Minibinder mutants against steroid delta-isomerase

Target, steroid delta-isomerase from Pseudomonadota: MDTAHKIKVVNQYIQAVSTLDLDLIREIYASNATVEDPVGSPRHEGIDAILAFYGRIKGVGVTLALKDTPKCAGNAVAFPFTATIGPTVMDIIDVFEFNEDGKVLSMKAYWGPENRK

Starting binder, 93 residues: PPPRARRLSEAELRMYMEQARWMAEAFMRAVPGITEEEVERYVEEILERVARVVDELGVDDFLGFLEVAVKILNRVTAEARRAVEARGGPPAQ

Predicted starting complex, target first:
């Protein structure tokens, strides 16, 4: 899997969530992808469920910003970023696993209150 | 698919309510002219509303909890801004 492609998709994702560009989110994910966000919550299976999930994030009012360079390995990329809601900032790590077509097949997000300082 | 049976555990709810308190304090302290006594009062109101709505809706994960919390935070922040403005606005500093 091309490293430049993985990094491009990460940057597209950061922008898409921050601007709630659901068309770009649809393009990023495979139609049969899964999202576990955060890890430990019920999975969103398939593109329709995934788009419904991101539609809910609009109501939260979140802005994402990459915190450090994405870390690539094999068919995957892990990236640290911040999610900002009003005056509050949360640190998150997402992991994308790509299919052979370069679409995100699996996304797992690591965040939650136990990480608050 | 069958209805979800999962509910937040007591430990999960406790952790999530601590997160909500931290967010509520930050939101209220951002209101121009608010006093620390008002912050404390609004924070407790927010937490009571969050706990009630989370229970009523059967929220079962952190994103669902956060969605409820942020809606209440925004609503109460707007109420707080109006109340502080009505009492004569921010302190002269």
């Amino acid at each position: 899997m091309d490293t430049a492609h993985k990094i491009k998709v990460v940057n597209q994702y950061i922008q898409a969530v921050s601007t709630l560009d659901l068309d770009l989110i649809r393009e990023i994910y495979a139609s049969n992808a899964t999202v576990e966000d955060p890890v430990g919550s019920p999975r969103h299976e398939g593109i329709d469920a995934i788009l419904a999930f991101y539609g809910r994030i609009k109501g939260v009012g979140v802005t994402l910003a990459l915190k450090d360079t994405p870390k690539c390995a094999g068919n995957a990329v892990a990236f640290p970023f911040t999610a900002t809601i009003g005056p509050t900032v949360m640190d998150i790590i997402d992991v994308f696993e790509f299919n052979e077509d370069g679409k995100v097949l699996s996304m797992k997000a690591y965040w939650g209150p136990e990480n608050r300082k | 698919p069958p209805p979800r049976a999962r509910r937040l555990s007591e430990a999960e709810l406790r952790m999530y309510m601590e997160q909500a308190r931290w967010m509520a304090e930050a939101f209220m302290r951002a209101v121009p002219g608010i006093t620390e006594e008002e912050v404390e009062r609004y924070v407790e109101e927010i937490l009571e509303r969050v706990a009630r709505v989370v229970d009523e809706l059967g929220v079962d994960d952190f994103l669902g909890f956060l969605e409820v919390a942020v809606k209440i935070l925004n609503r109460v922040t707007a109420e707080a801004r109006r109340a502080v403005e009505a009492r004569g606005g921010p302190p002269a500093q």

The site on the target includes a helix bearing Phe53, Tyr54, Arg56 and Ile57, strand residues Ile85, Thr88 and Met90, and loop residues such as Val60, Pro87, Trp111, Pro113 and Arg116. The binder meets it mainly with helices 1 and 3. All structures and binding outcomes here are computed, not measured. Each mutant is compared with the parent sequence, meaning the best design up to that point.

1. On binder helix 1, Trp22 rests against target Thr88 and Arg116, and Ala26 against target Pro87. If aspartate in place of Trp22 and phenylalanine in place of Ala26 were the only differences from the parent sequence, would binding remain the same? Result: No, it is predicted to decrease greatly. No reliable pose emerges, and the two effects cannot be separated.

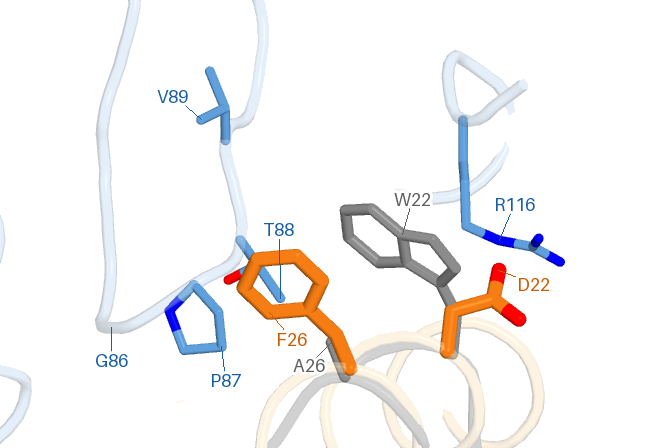
Aspartate for Trp22 and phenylalanine for Ala26, overlaid on the parent pose, with old side chains gray, new ones orange, and target residues including Pro87, Thr88 and Arg116 blue. Throughout, dashed lines are the polar contacts of just the one model drawn; the text goes by what most predictions agree on, which may be fewer bonds.

2. Binder Ala26 and Phe27 both touch target Pro87, and Phe27 also meets target Ile85. Would glycine in place of Ala26 and asparagine in place of Phe27 make the binder bind any differently? Result: Yes, more weakly in the prediction. The pose is uncertain. Glycine may loosen the helix, and asparagine may suit this nonpolar patch poorly.

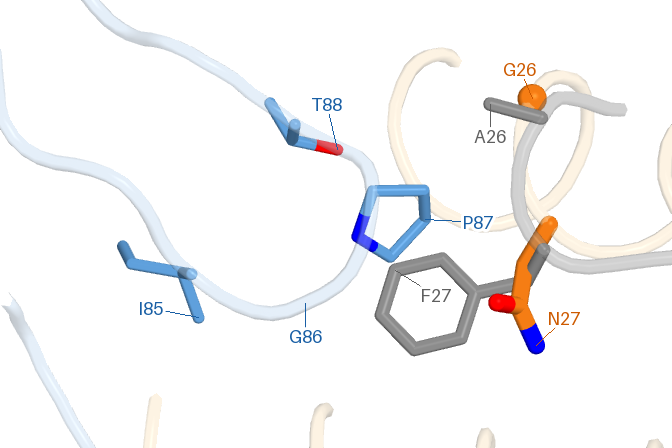
Glycine for Ala26 and asparagine for Phe27, near target Ile85 and Pro87.

3. Leu63, on binder helix 3, lies against target Phe53. With arginine in place of Leu63, in which direction does binding move, if any? Result: Sharply downward, as modelled. The binder cannot be placed reliably. A positive charge probably fits badly beside target Phe53 and the like-charged Arg56.

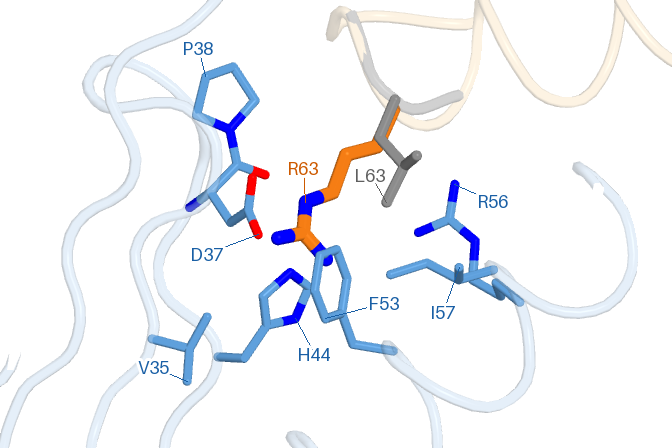
Arginine for Leu63, overlaid on the parent pose near target Phe53, Arg56 and Ile57.

4. Will the target be bound less tightly with phenylalanine in place of binder Leu63, the neighbor of target Phe53? Result: No, far more tightly, by prediction. The ring reaches target Phe53, Tyr54 and Ile57, while binder Met15 gains target Trp111. Fuller coverage of the hydrophobic helix face is a likely reason. This edit is carried forward.

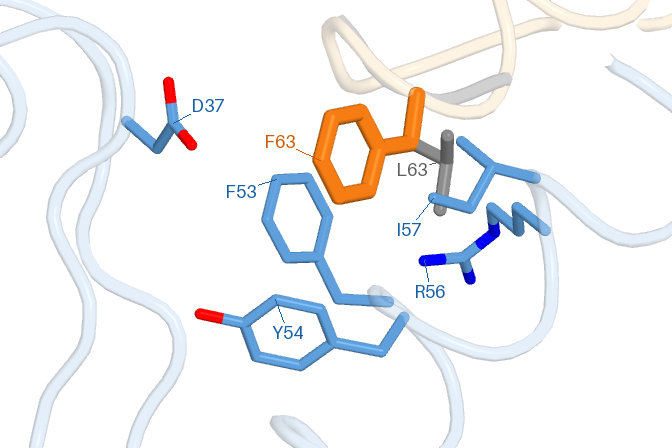
Phenylalanine for Leu63 near target Phe53, Tyr54 and Ile57, with the old binder overlaid on the new pose.

5. Glu12, on binder helix 1, only grazes target Ser41 and Pro42. What happens to binding with tyrosine in place of Glu12? Result: Predicted binding decreases greatly. Tyrosine lies on target Gly40 and Ser41 and hydrogen-bonds to the backbone from Val39 to Ser41, but binder Met15 loses target Trp111. The new bonds may come at the expense of fit nearby.

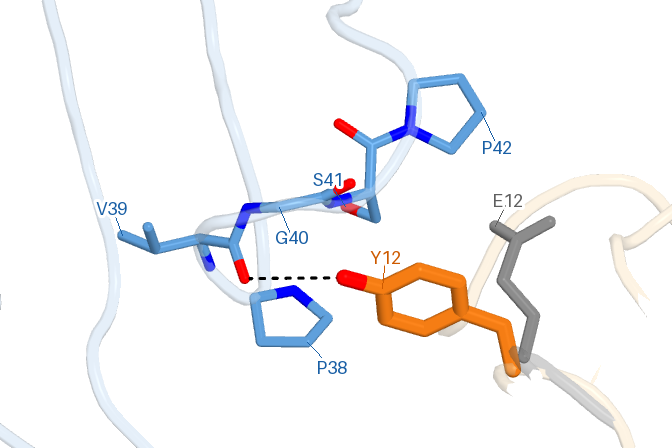
Tyrosine for Glu12, near target Val39, Gly40 and Ser41.

6. Binder Glu12 still sits at the fringe of target Ser41 and Pro42. What does arginine in place of Glu12 do to affinity? Result: It lowers computed affinity substantially. Arginine touches target Ser41 and hydrogen-bonds to the Gly40 backbone, which does not explain the loss. Both replacements add bulk and remove a negative charge, and either could matter.

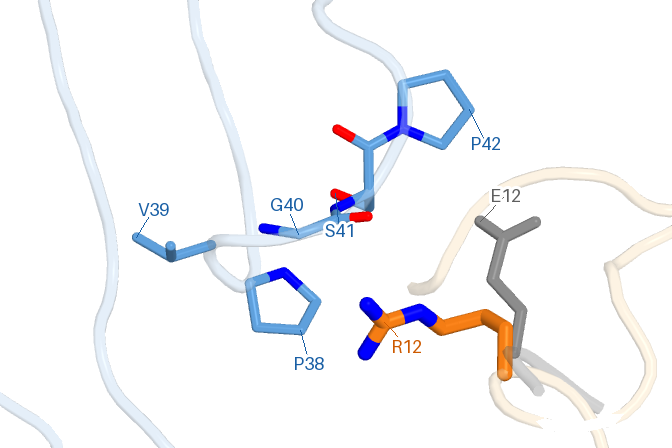
Arginine for Glu12, near target Gly40 and Ser41.

7. Asp61, in a binder loop, touches target His44 and Phe53 and forms a salt bridge with Arg56. If histidine in place of Asp61 were the only difference, would binding remain the same? Result: No, it is expected to decrease. Histidine touches all three target residues but forms no salt bridge, suggesting that the charge matters.

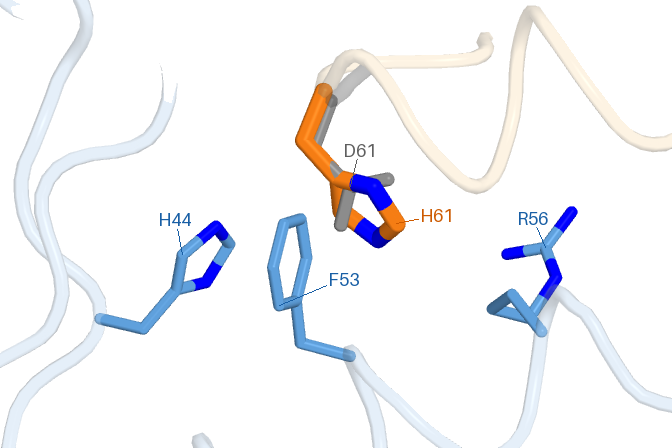
Histidine for Asp61, near target His44, Phe53 and Arg56.

8. Gln19, on binder helix 1, meets target Met90 and Trp111 and hydrogen-bonds to Arg116. Would tryptophan in place of Gln19 make the binder bind any differently? Result: Yes, much more weakly, as modelled. The ring keeps target Met90 and Trp111 and adds Gly112 and Pro113, but the hydrogen bond goes, and binder Met15 loses target Pro38 and Trp111. Glutamine's size and shape may fit this space better.

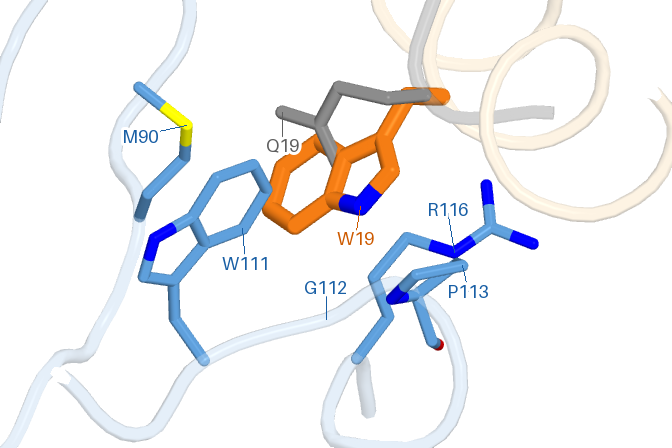
Tryptophan for Gln19, near target Met90, Trp111 and Arg116.

9. On binder helix 1, Tyr16 lies against target Pro38 and Trp111, while Gln19 engages target Met90, Trp111 and Arg116. With glutamate in place of Tyr16 and asparagine in place of Gln19, which way does binding move, if at all? Result: Steeply downward in the prediction. No dependable pose is found. Lost aromatic packing, shorter amide reach or both could be responsible.

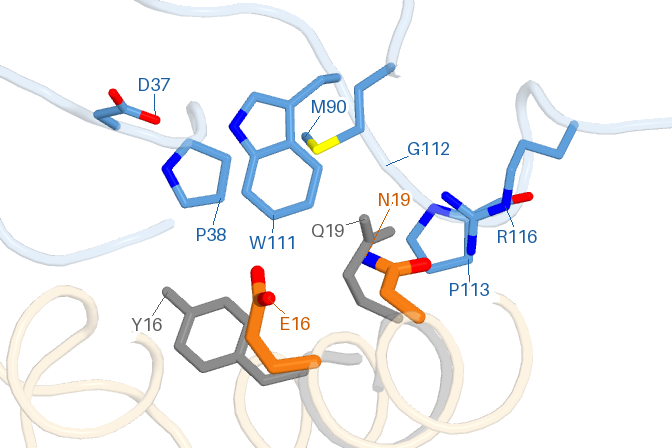
Glutamate for Tyr16 and asparagine for Gln19, overlaid on the parent pose near target Pro38, Met90 and Trp111.

10. Binder Phe63 covers target Phe53, Tyr54 and Ile57. Will the target be bound less tightly with histidine in place of Phe63? Result: No, about equally tightly, by prediction. Histidine keeps those contacts and hydrogen-bonds to the target Phe53 backbone, and binder Phe62 gains target Met90. A more polar ring apparently serves too, but the parent sequence keeps Phe63.

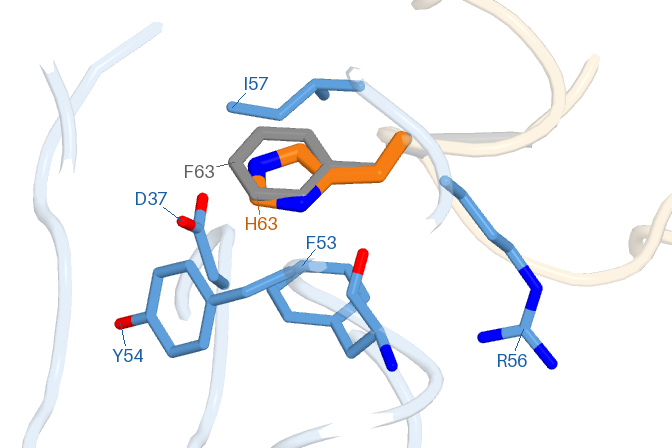
Histidine for Phe63, near target Phe53, Tyr54 and Ile57.

11. Phe62, on binder helix 3, leans on target Trp111. What happens to binding with tryptophan in place of Phe62? Result: Predicted binding increases. Tryptophan spans target Met90 and Trp111, and target Val60 now meets binder Glu67 instead of Leu66. The larger ring probably fills this nonpolar space better. This edit joins the parent sequence.

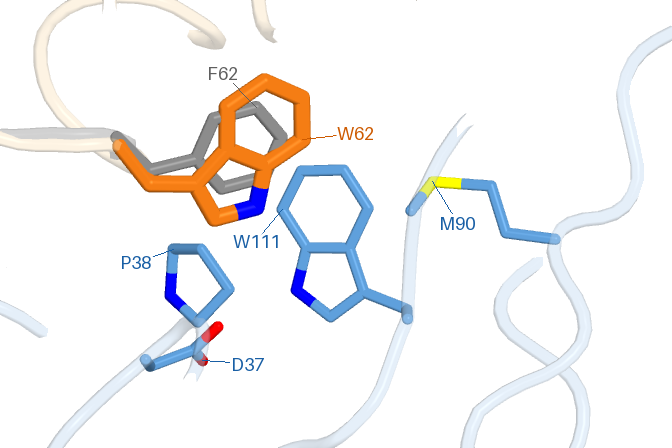
Tryptophan for Phe62, near target Met90 and Trp111.

12. Binder Phe63 contacts target Phe53, Tyr54 and Ile57, while binder Gly64 just brushes target Arg56. What do isoleucine in place of Phe63 and lysine in place of Gly64 do to affinity? Result: They lower computed affinity greatly. Isoleucine trades target Tyr54 for Arg56, which lysine also meets. Binder Met15 loses target Pro38 and Trp111, and binder Phe27 loses target Ile85. Isoleucine's branched shape or lysine's repulsion from Arg56 could be the cause.

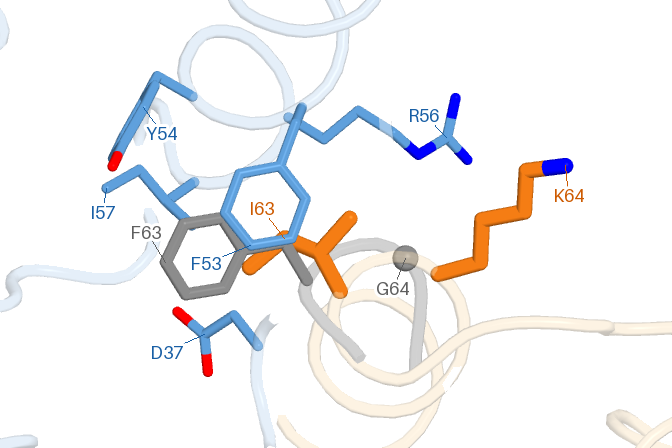
Isoleucine for Phe63 and lysine for Gly64, near target Phe53, Tyr54 and Arg56.

13. Binder Trp22 touches target Thr88, Met90 and Arg116, and binder Asp61 touches target His44, Phe53 and Arg56. If tyrosine in place of Trp22 and glutamine in place of Asp61 were the only differences, would binding remain the same? Result: No, it is predicted to fall sharply. The pose changes: tyrosine meets target Met90, Trp111, Gly112, Pro113 and Arg116, while glutamine finds no lasting partner. Losing the salt bridge may contribute, though neither edit is tested alone.

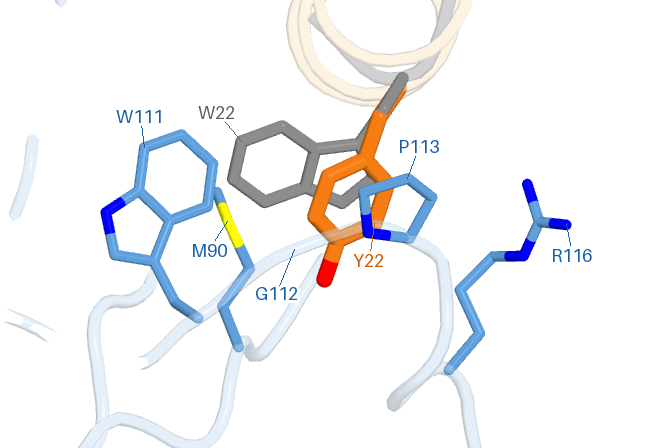
Tyrosine for Trp22 near target Met90, Trp111 and Pro113, with the old binder overlaid on the new pose.

14. Binder Asp61 pairs with target Arg56, and Glu67, on binder helix 3, rests on target Arg56 and Val60. Would asparagine in place of Asp61 and tyrosine in place of Glu67 make the binder bind any differently? Result: Yes, far more weakly, as computed. Asparagine has no stable contact, and tyrosine keeps only Val60. Binder Arg6, Met15 and Tyr16 lose target Pro42, Trp111 and Pro38, respectively. The missing aspartate charge is again a plausible factor.

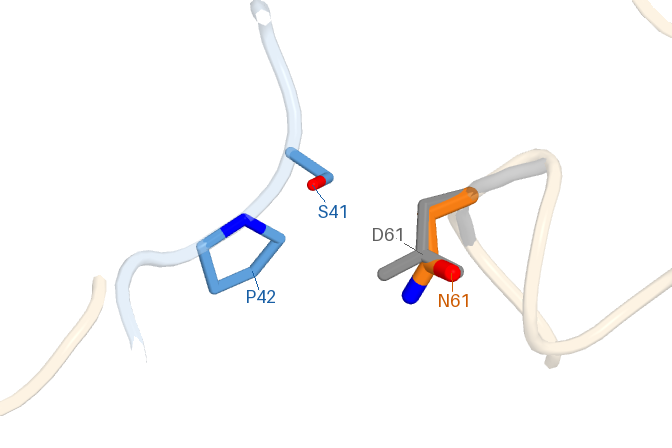
Asparagine for Asp61, shown with target Ser41 and Pro42 and the old binder overlaid on the new pose.

15. Binder Tyr16 meets target Pro38 and Trp111, and binder Glu67 meets target Arg56 and Val60. With threonine in place of Tyr16 and tyrosine in place of Glu67, which way does binding move, if at all? Result: Downward, with a large predicted loss. The pose is unresolved. Both mutants lacking Tyr16 fare badly, but so do both carrying Tyr67, so the cause stays open.

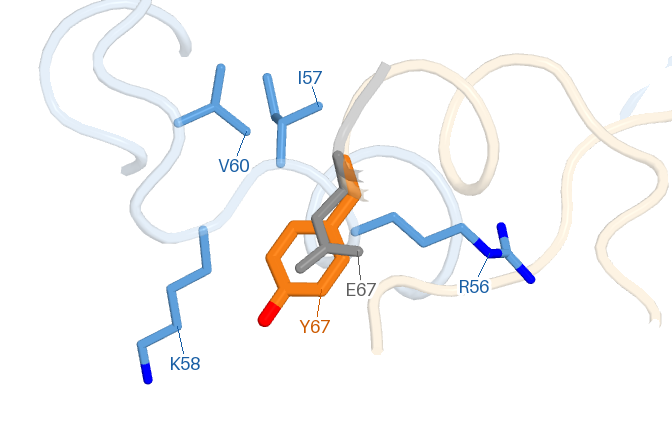
Tyrosine for Glu67, overlaid on the parent pose near target Arg56 and Val60.

16. Binder Asp61 sits against target His44 and Phe53, salt-bridged to Arg56. Will the target be bound less tightly with tryptophan in place of Asp61? Result: Yes, much less tightly in the model. Tryptophan touches target Pro42, His44 and Phe53 but leaves Arg56. Binder Trp62 gains target Pro38, binder Gln19 exchanges its bond to target Arg116 for contact with Pro113, and binder Met15 and Tyr16 lose target Trp111. Bulk seems no substitute for the charge pair.

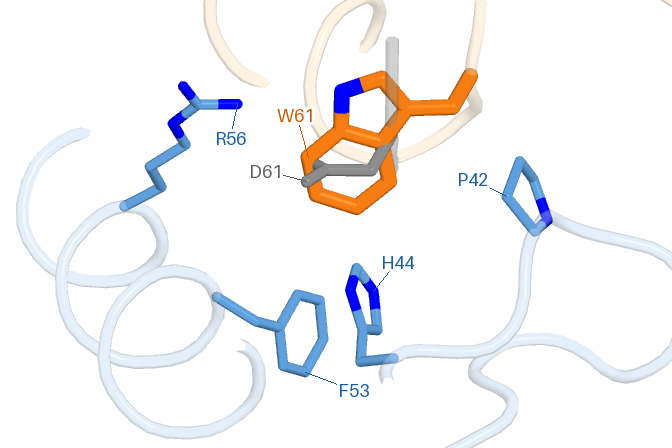
Tryptophan for Asp61, near target Pro42, His44, Phe53 and Arg56.

17. Binder Trp22 lies on target Thr88, Met90 and Arg116, and binder Glu67 on target Arg56 and Val60. What happens to binding with isoleucine in place of Trp22 and alanine in place of Glu67? Result: Predicted binding increases. Isoleucine meets target Pro113 and Arg116, while alanine scarcely reaches the target. Binder Gln19 gains target Met90 but loses its bond to Arg116, binder Ala26 gains target Pro87, and binder Phe27 loses target Ile85 and Thr88. Smaller side chains may let the helices settle better, though neither edit can take sole credit. Both are carried forward.

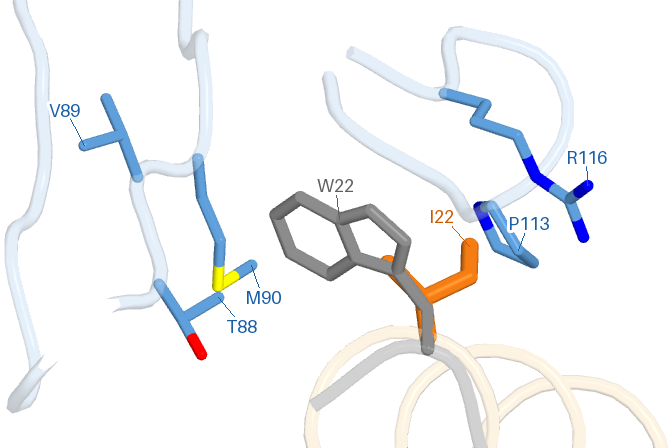
Isoleucine for Trp22, near target Met90, Pro113 and Arg116.

18. Binder Phe27 touches target Pro87, and binder Gly64 skims target Arg56. What do isoleucine in place of Phe27 and glutamine in place of Gly64 do to affinity? Result: They lower expected affinity greatly. Isoleucine keeps Pro87 and glutamine meets Arg56, but binder Met23 loses target Ile85, and binder Ala26 and Ala30 lose Pro87. Either edit might shift helix 1 off this patch.

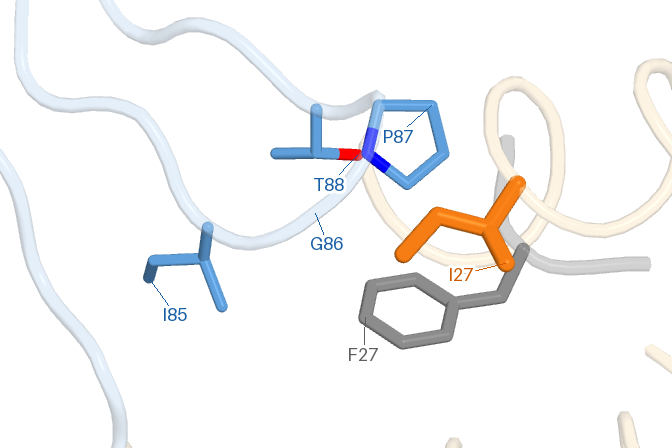
Isoleucine for Phe27, near target Ile85 and Pro87.

19. Binder Phe63 still covers target Phe53, Tyr54 and Ile57. If leucine in place of Phe63 were the only difference, would binding remain the same? Result: Yes, it is predicted to stay about the same. Leucine now reaches all three plus target Arg56, and binder Phe27 regains target Ile85. In the starting binder leucine reached only Phe53, so coverage may matter more than aromaticity. The parent sequence keeps Phe63.

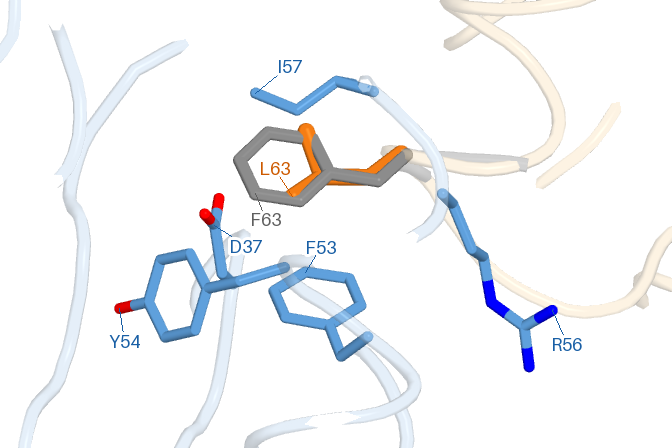
Leucine for Phe63, near target Phe53, Tyr54, Arg56 and Ile57.

The best design overall, predicted to bind far better than the start, carries Ile22, Trp62, Phe63 and Ala67: PPPRARRLSEAELRMYMEQARIMAEAFMRAVPGITEEEVERYVEEILERVARVVDELGVDDWFGFLAVAVKILNRVTAEARRAVEARGGPPAQ

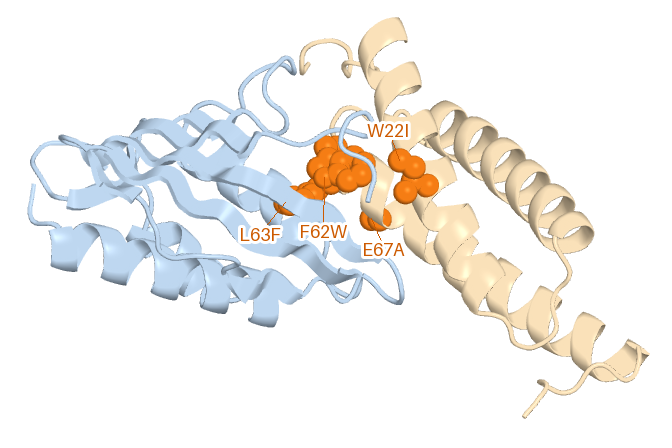
The final complex, with the target pale blue, the binder pale orange and side chains that differ from the start as orange spheres.

Against this target, the predictions favor an uncharged side chain at binder position 63 that covers target Phe53, Tyr54 and Ile57. Phenylalanine does this, and histidine and leucine each match it in one setting. They favor tryptophan at 62 against target Met90 and Trp111, aspartate at 61 for the salt bridge to target Arg56, and the smaller Ile22 and Ala67 as a pair. On binder helix 1, the favored design keeps Met15 and Tyr16 on target Pro38 and Trp111, Gln19 on target Met90 and Trp111, and nonpolar Met23, Ala26, Phe27 and Ala30 around target Ile85 and Pro87.

The predictions disfavor arginine at binder position 63, removing the charge at 61, tryptophan at 19, and tyrosine or arginine at 12, despite the backbone hydrogen bonds that those last two add. Replacing Tyr16 or Phe27, enlarging Gly64 and placing tyrosine at 67 also look unfavorable, though that evidence comes only from paired edits.